Designing a minibinder against a Sphingomonadales ASCH domain-containing protein

Target sequence: MKIPENLLPKELLSRATLRGKEYAWPLEDIPKVITAARDCNLASVGGQLQFRFPEGGTCECYWIEVDTHKSVSSDVSWAERVALTSETALADFQELQSKWDFISEGRSAFGEEFKKWEVAGGDPSEAMCFVWYVAAQAEAA

Starting binder: SKLSKKLIEEIRDSVEKFREKVYEEQQKRKEKKGEPFTPKNPIVLTDEMREELRQEMLEVIRRVDPDSPGAESIVERIGGFSFVSYLRFLQ

Folding the sequences together gives this model.
Amino acid sequence: MKIPENLLPKELLSRATLRGKEYAWPLEDIPKVITAARDCNLASVGGQLQFRFPEGGTCECYWIEVDTHKSVSSDVSWAERVALTSETALADFQELQSKWDFISEGRSAFGEEFKKWEVAGGDPSEAMCFVWYVAAQAEAA
Amino acid sequence: SKLSKKLIEEIRDSVEKFREKVYEEQQKRKEKKGEPFTPKNPIVLTDEMREELRQEMLEVIRRVDPDSPGAESIVERIGGFSFVSYLRFLQ
């Protein structure tokens, strides 16, 4: 199965965790993921905050998300859609970071999971990541 | 390949219904343990749940448009509920 995230640079992919077919990165990498997608002629769709604990499930903070579909118009070229979604994604991701304390939100919503990980000696900030979806031109035709 | 709007909508609706079902089940387990109510709709997604969701999406494809090219590739991408944003982007 091919997914367009696999078109991203291998160095960047190596920094992600993969659950199912869903890549997620440390927060510090998300701006690089967005610009790399643009440079690969891929639109940035968006994603969400997650905590991916070893041996456990994925804690999905779906209320902390980027979703660029409203900034996309079928009336413009693919190159313009790539540029617009990249620009919107960067701005919206920055706004999310200013609006939310991600660790506090995760602890509030997933306290039991955080405690189990901390009791085991883990640092919840190391489980923190952001999912990112991109789209290739062929998919959006 | 291009998916029909109807198929995309049915897949999206099924993902959202699955999320609500999982939320209700996890809230009921917390109530039985005497744990506090969580006002946000937090979900802990497991690999078993991902597989169940994938199977439900394949059933939607079979029901709505069994010969749709590329539909199986779309459901293979399901890894979590962010997938709804991807489906919106395709519309």
């Amino acid at each position: 199965m091919k997914i367009p995230e696999n078109l991203l640079p291998k160095e960047l992919l190596s920094r992600a965790t993969l659950r199912g077919k869903e890549y997620a990165w440390p927060l510090e990498d998300i701006p690089k993921v967005i610009t790399a997608a643009r440079d690969c002629n891929l639109a940035s769709v968006g994603g969400q905050l997650q905590f991916r604990f070893p041996e456990g499930g994925t804690c999905e903070c779906y209320w902390i998300e980027v979703d660029t579909h409203k900034s996309v118009s079928s009336d413009v070229s693919w190159a313009e859609r790539v540029a617009l979604t990249s620009e919107t994604a960067l701005a919206d991701f920055q706004e999310l970071q200013s609006k939310w304390d991600f660790i506090s939100e995760g602890r509030s919503a997933f306290g039991e999971e955080f405690k189990k990980w901390e009791v085991a000696g883990g640092d919840p900030s190391e489980a923190m990541c952001f999912v990112w979806y991109v789209a290739a031109q062929a998919e959006a035709a | 390949s291009k998916l029909s709007k109807k198929l995309i909508e049915e897949i999206r609706d099924s993902v959202e219904k699955f999320r609500e079902k999982v939320y209700e089940e996890q809230q009921k387990r917390k109530e039985k343990k005497g744990e506090p109510f969580t006002p946000k709709n937090p979900i802990v997604l497991t690999d078993e749940m991902r597989e169940e969701l994938r199977q439900e999406m394949l059933e939607v494809i079979r029901r709505v448009d069994p010969d749709s090219p590329g539909a199986e590739s779309i459901v293979e991408r399901i890894g979590g509920f962010s997938f709804v944003s991807y489906l919106r982007f395709l519309q």

All structures and binding changes here are computed, not measured, and reflect how a model judges each variant's interface.

1. What does I43->K/F83->R/L90->Q do to the starting binder? It is predicted to be very damaging, and no reliable complex emerges. Binder I43 paired its backbone with target E60, while F83 and L90 in helix 4 rested against target Y133 and E139. Making these hydrophobic side chains polar may weaken both the interface and the fold.

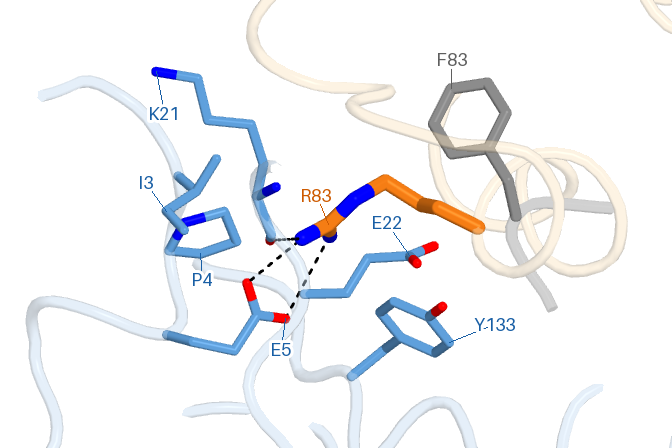
F83->R near target E22 and Y133, with the old side chain gray, the new one orange and target residues blue. The close-ups each come from a single predicted structure, whose polar contacts are dashed; the discussion ignores those that don't recur across predictions.

2. How does K2->R/F81->Q/R88->N fare? It is predicted to be beneficial and becomes the working design. Binder R2 reaches target A141. In helix 4, Q81 trades a backbone hydrogen bond to target E60 for contact with Y62, and N88 stays against target H69 but gives up the salt bridge to D67. That bridge seems dispensable, though no mutation can be credited alone.

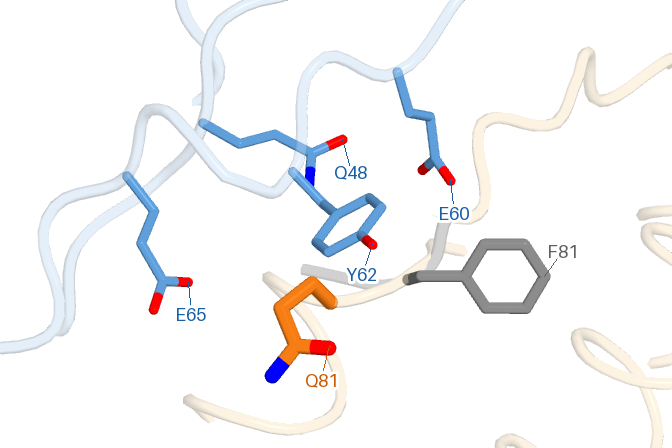
F81->Q beside target Q48, E60 and Y62.

3. What follows from K40->N/S85->I? The pair is predicted to boost binding and is carried forward. Binder loop residue N40 loses a salt bridge to target E105, keeps W63 and adds a backbone hydrogen bond to Y62. In helix 4, I85 replaces a hydrogen bond to target D67 with packing across V45, G46, G47, E65 and D67. Glycines leave a strand's surface open, which plausibly suits a branched hydrophobic partner.

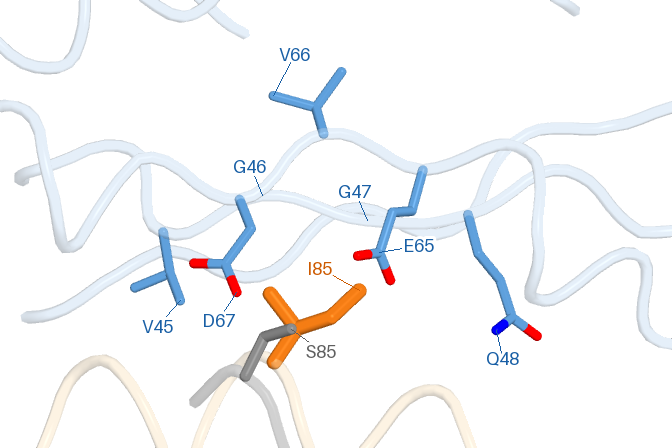
S85->I over target V45, G46, G47 and D67.

4. What about S73->K/S82->L/F89->W? This candidate is predicted to bind worse. Binder position 73 stays off the interface. L82 exchanges a hydrogen bond to target E22 for contact with V131 and Y133, and W89 extends to target W78 and T85. Meanwhile binder I85 loses target V45, G46 and G47, so its bulkier neighbors may be pushing it out of place.

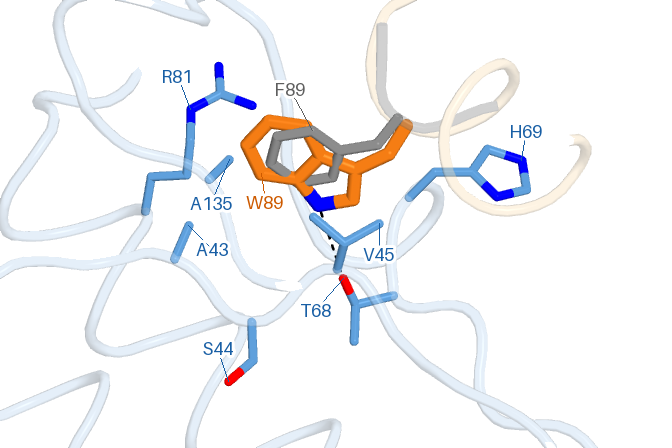
F89->W among target A43, V45, H69 and R81.

5. What is the effect of R19->Y/K33->R/P42->D/E76->V? It is predicted to be highly deleterious, leaving the binder's placement uncertain. Binder R19 lay against target Y62 and P42 against W63, A109 and F110, whereas K33 and E76 were peripheral. Putting a charged aspartate on proline's hydrophobic patch is a plausible cause.

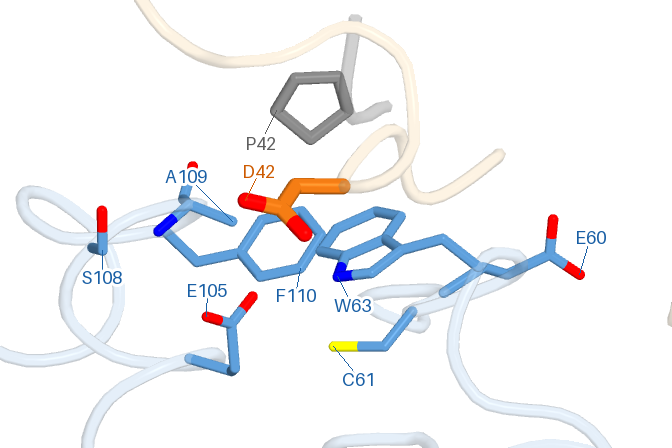
P42->D, overlaid on the working design's pose, near target W63, A109 and F110.

6. How does the binder respond to L45->H/G80->A/Y86->V? It is predicted to bind much worse. Binder H45 keeps its strand pairing with target T58 and adds a hydrogen bond to E60, and A80 bonds to target E22 through its backbone. However, binder S82 loses E22, and the smaller V86 no longer reaches target V45. The new polar contacts apparently do not make up for these losses.

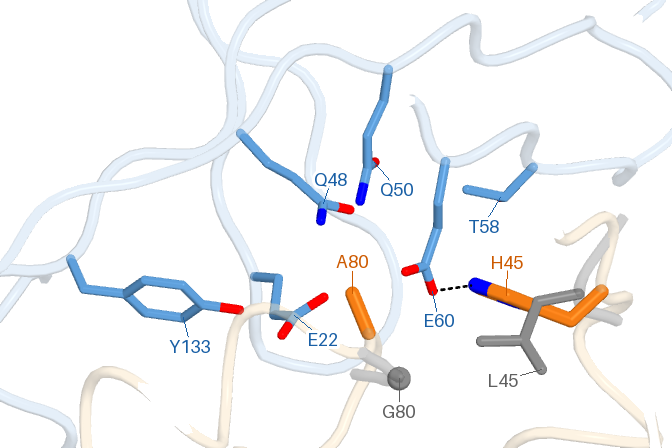
L45->H and G80->A near target E22, T58 and E60.

7. Where does T38->L/I43->Y/T46->Q/I85->V lead? The combination is predicted to be very harmful. Binder positions 38 and 46 have little target contact before or after, and Y43 settles against target E60. V85, a carbon shorter than isoleucine, loses target G47 and E65, while binder P42 slips off target W63. Thinner packing at both sites may explain the result.

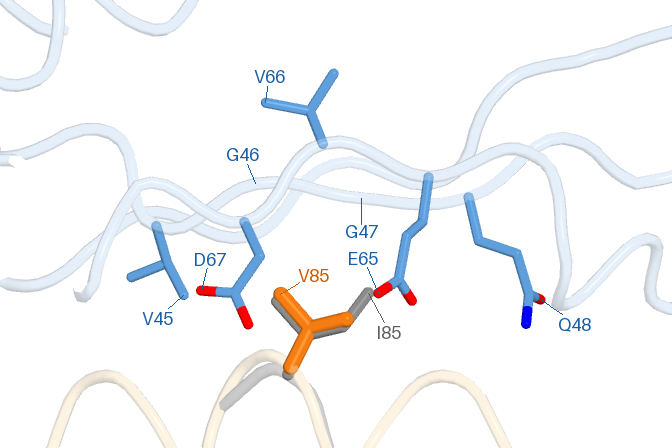
I85->V over target V45, G46, G47 and E65.

8. What happens with K33->Y/N40->I/T46->S/G80->H? Binding is predicted to diminish sharply, with no dependable docking. Of these binder residues, only N40 had firm contacts, with target Y62 and W63. Both asparagine and glycine can adopt backbone shapes that other residues resist, so the loops at 40 and 80 may be strained.

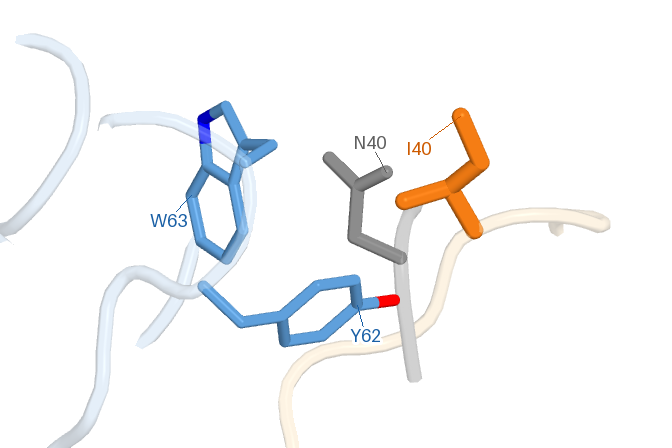
N40->I beside target Y62 and W63.

9. How does E76->D/S82->L/Y86->M compare? It is predicted to bind far worse. Binder D76 gains a salt bridge to target K21, and M86 keeps tyrosine's partners, target V45 and Y133. L82 again forfeits the hydrogen bond to target E22, and binder I85 again loses target G47. The repetition suggests that leucine fits poorly at 82.

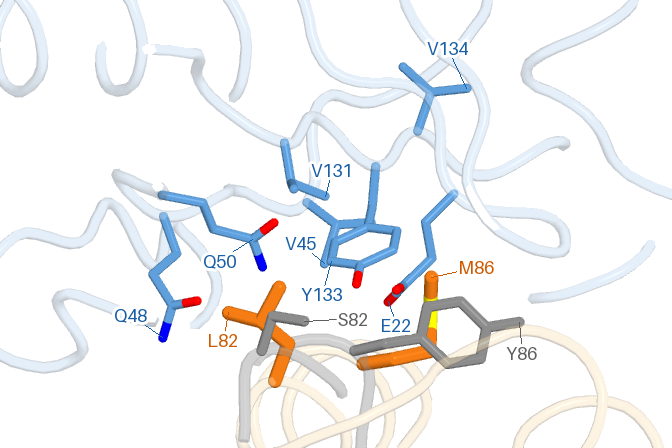
S82->L and Y86->M near target E22, Q48 and Y133.

10. What comes of R2->Q/K33->P/F89->L? These mutations are predicted to be strongly deleterious. Binder positions 2 and 33 had little hold on the target. F89, however, nestled among target A43, V45, H69, R81 and A135, and leucine retains only V45. It probably underfills this pocket, although proline could also disturb the binder's loop.

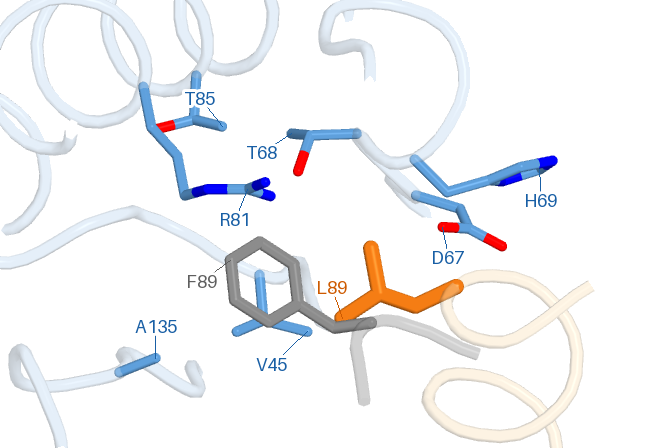
F89->L near target V45, H69, R81 and A135.

11. What does L45->A/F83->L change? The pair is predicted to diminish binding. Binder A45 preserves the backbone pairing with target T58 but cannot reach E60, and L83 loses phenylalanine's light contact with target E22 and Y133. The binder's strand seems to benefit from side-chain packing as well as backbone bonds.

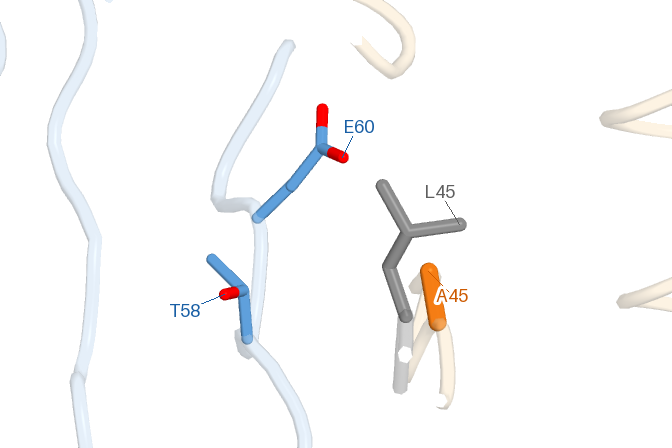
L45->A beside target T58 and E60.

12. How does R77->N/G80->K turn out? It is predicted to be severely damaging, and the model finds no convincing complex. Binder R77 in helix 3 lay along target P4 and Y133 and formed a salt bridge with E5. Asparagine lacks both the reach and the charge, while lysine may crowd the loop at 80.

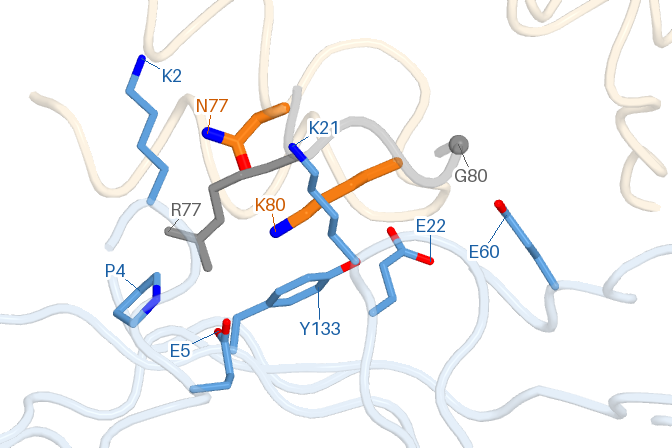
R77->N and G80->K near target P4, E5, E22 and Y133.

13. What results from R2->K/L45->K/R77->W/I85->F? This candidate is predicted to bind far worse and has no trustworthy placement. Binder R2 had no lasting contact. The other mutations remove R77's charge near target E5, replace the leucine against E60 and put a ring where isoleucine fitted over G46 and G47. Any of them could be responsible.

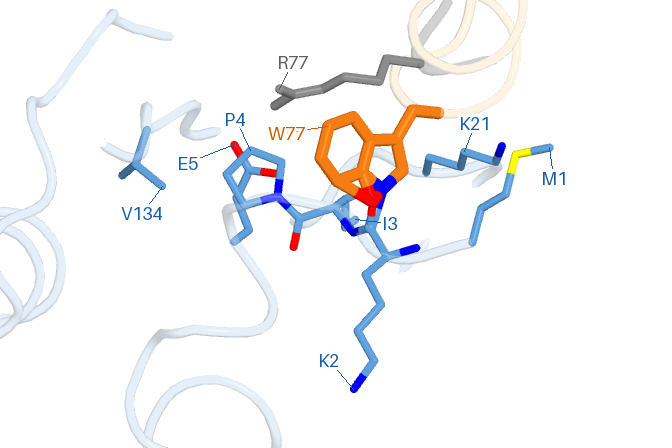
R77->W near target P4, E5 and K21.

14. And N40->S/I43->V/R77->A/S82->G? Shrinking these side chains is predicted to be very harmful. Binder S40 loses target Y62 and W63, A77 loses target P4, E5 and Y133, and G82 cannot make serine's hydrogen bond to target E22. V43 remains marginal. The losses probably add up across the interface.

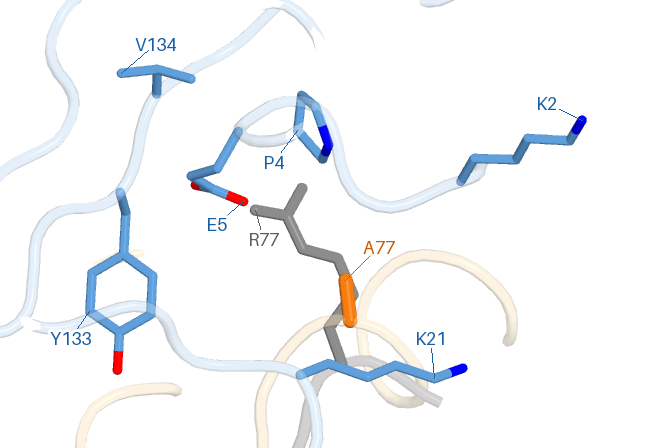
R77->A near target P4, E5 and Y133.

15. What does R29->D/K33->F/N41->M/R50->K bring? It is predicted to be advantageous and becomes the working design. Binder D29 and F33 make no steady target contact, M41 only brushes target Y62, and K50 keeps arginine's hydrogen bond to T58. Elsewhere, binder K30 meets target E112, binder E35 no longer sits near that like charge, and Q81 adds a hydrogen bond to target E60. The benefit may therefore be indirect.

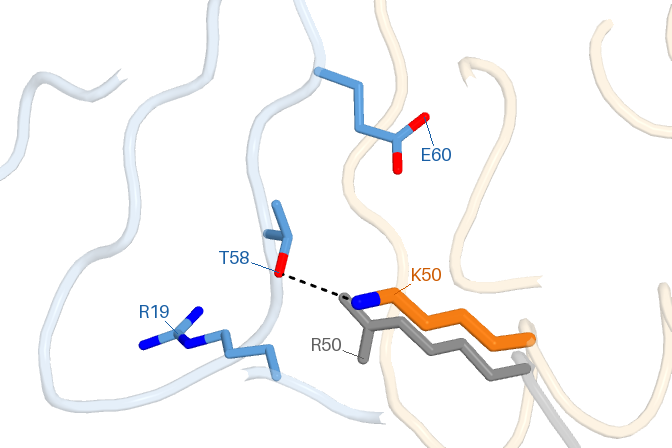
R50->K near target R19, T58 and E60.

16. What is the outcome of P42->D/E76->D/G79->K/G80->D? It is predicted to be extremely damaging, with no well-defined complex. Aspartate again replaces the binder proline that sat against target W63, A109 and F110. Binder E76 only grazed target K21, but G79 and G80 lay close to target E22 and E60, where D80 would probably meet repulsion and little room.

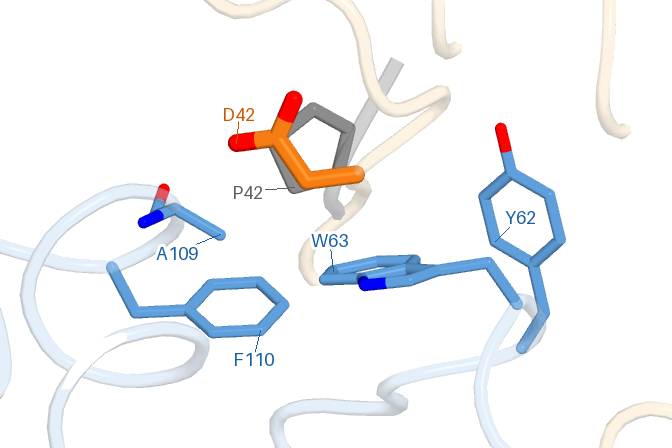
P42->D beside target W63, A109 and F110.

17. How does E24->K/I43->V/K50->R play out? The candidate is predicted to bind much worse. Binder position 24 is off the interface and 43 is at its margin. R50 exchanges lysine's hydrogen bond to target T58 for salt bridges with E22 and E60, while binder L45 and Q81 lose contacts with E60. Arginine may compete for that glutamate, though V43 could also contribute.

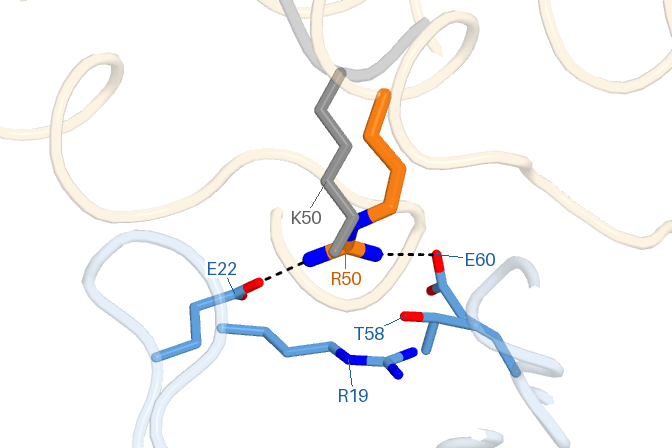
K50->R among target E22, T58 and E60.

18. What does K21->R/L53->R do? It is predicted to be deleterious. Binder position 21 stays clear of the target, while R53 in helix 2 forms a new salt bridge with target E60. Binder Q81 loses its hydrogen bonds to that glutamate, and S82 loses its bond to target E22. Again, an arginine appears to displace useful contacts.

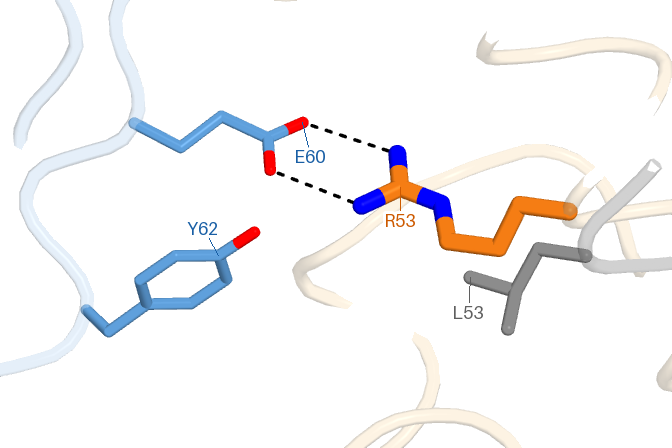
L53->R near target E60 and Y62.

The best design overall is candidate 15, which is predicted to bind far better than the start, with a confidently modelled interface. It carries K2->R/F81->Q/R88->N, K40->N/S85->I and R29->D/K33->F/N41->M/R50->K.

Final binder: SRLSKKLIEEIRDSVEKFREKVYEEQQKDKEKFGEPFTPNMPIVLTDEMKEELRQEMLEVIRRVDPDSPGAESIVERIGGQSFVIYLNFLQ

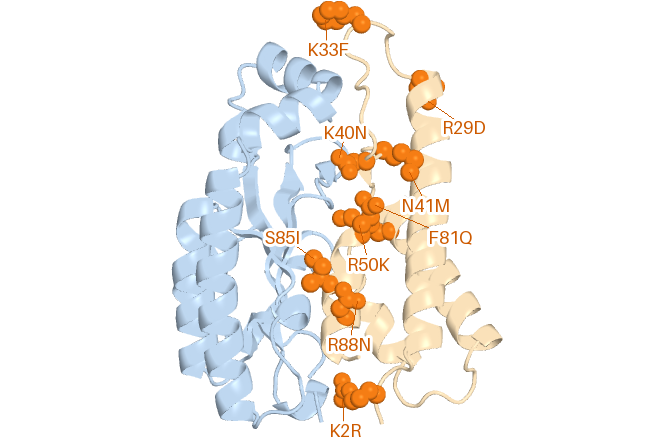
The final complex, with the target pale blue, the binder pale orange and side chains that differ from the start as orange spheres.

So what does this target want? Every candidate combined mutations, so preferences at single positions are inferences. Along the binder's loop and strand, the predictions favor N40 against target Y62 and W63, proline at 42 against W63, A109 and F110, and V44, never varied, against F110 and E113. Leucine suits position 45, pairing its backbone with target T58 while its side chain meets E60.

In helix 4, they favor polar Q81 and small, polar S82 for target E60 and E22, isoleucine at 85 over target V45 to G47, tyrosine at 86 against V45 and Y133, and phenylalanine at 89 in the pocket by A43 and A135. Just before this helix, binder position 77 seems to need a long, positive side chain for target P4, E5 and Y133.

The predictions argue against aspartate at binder position 42, replacing G80, leucine at 82, and larger or smaller side chains at 85 and 89. They also caution against arginine at 50 or 53, whose salt bridges to target E60 can come at the expense of the hydrogen bonds around it.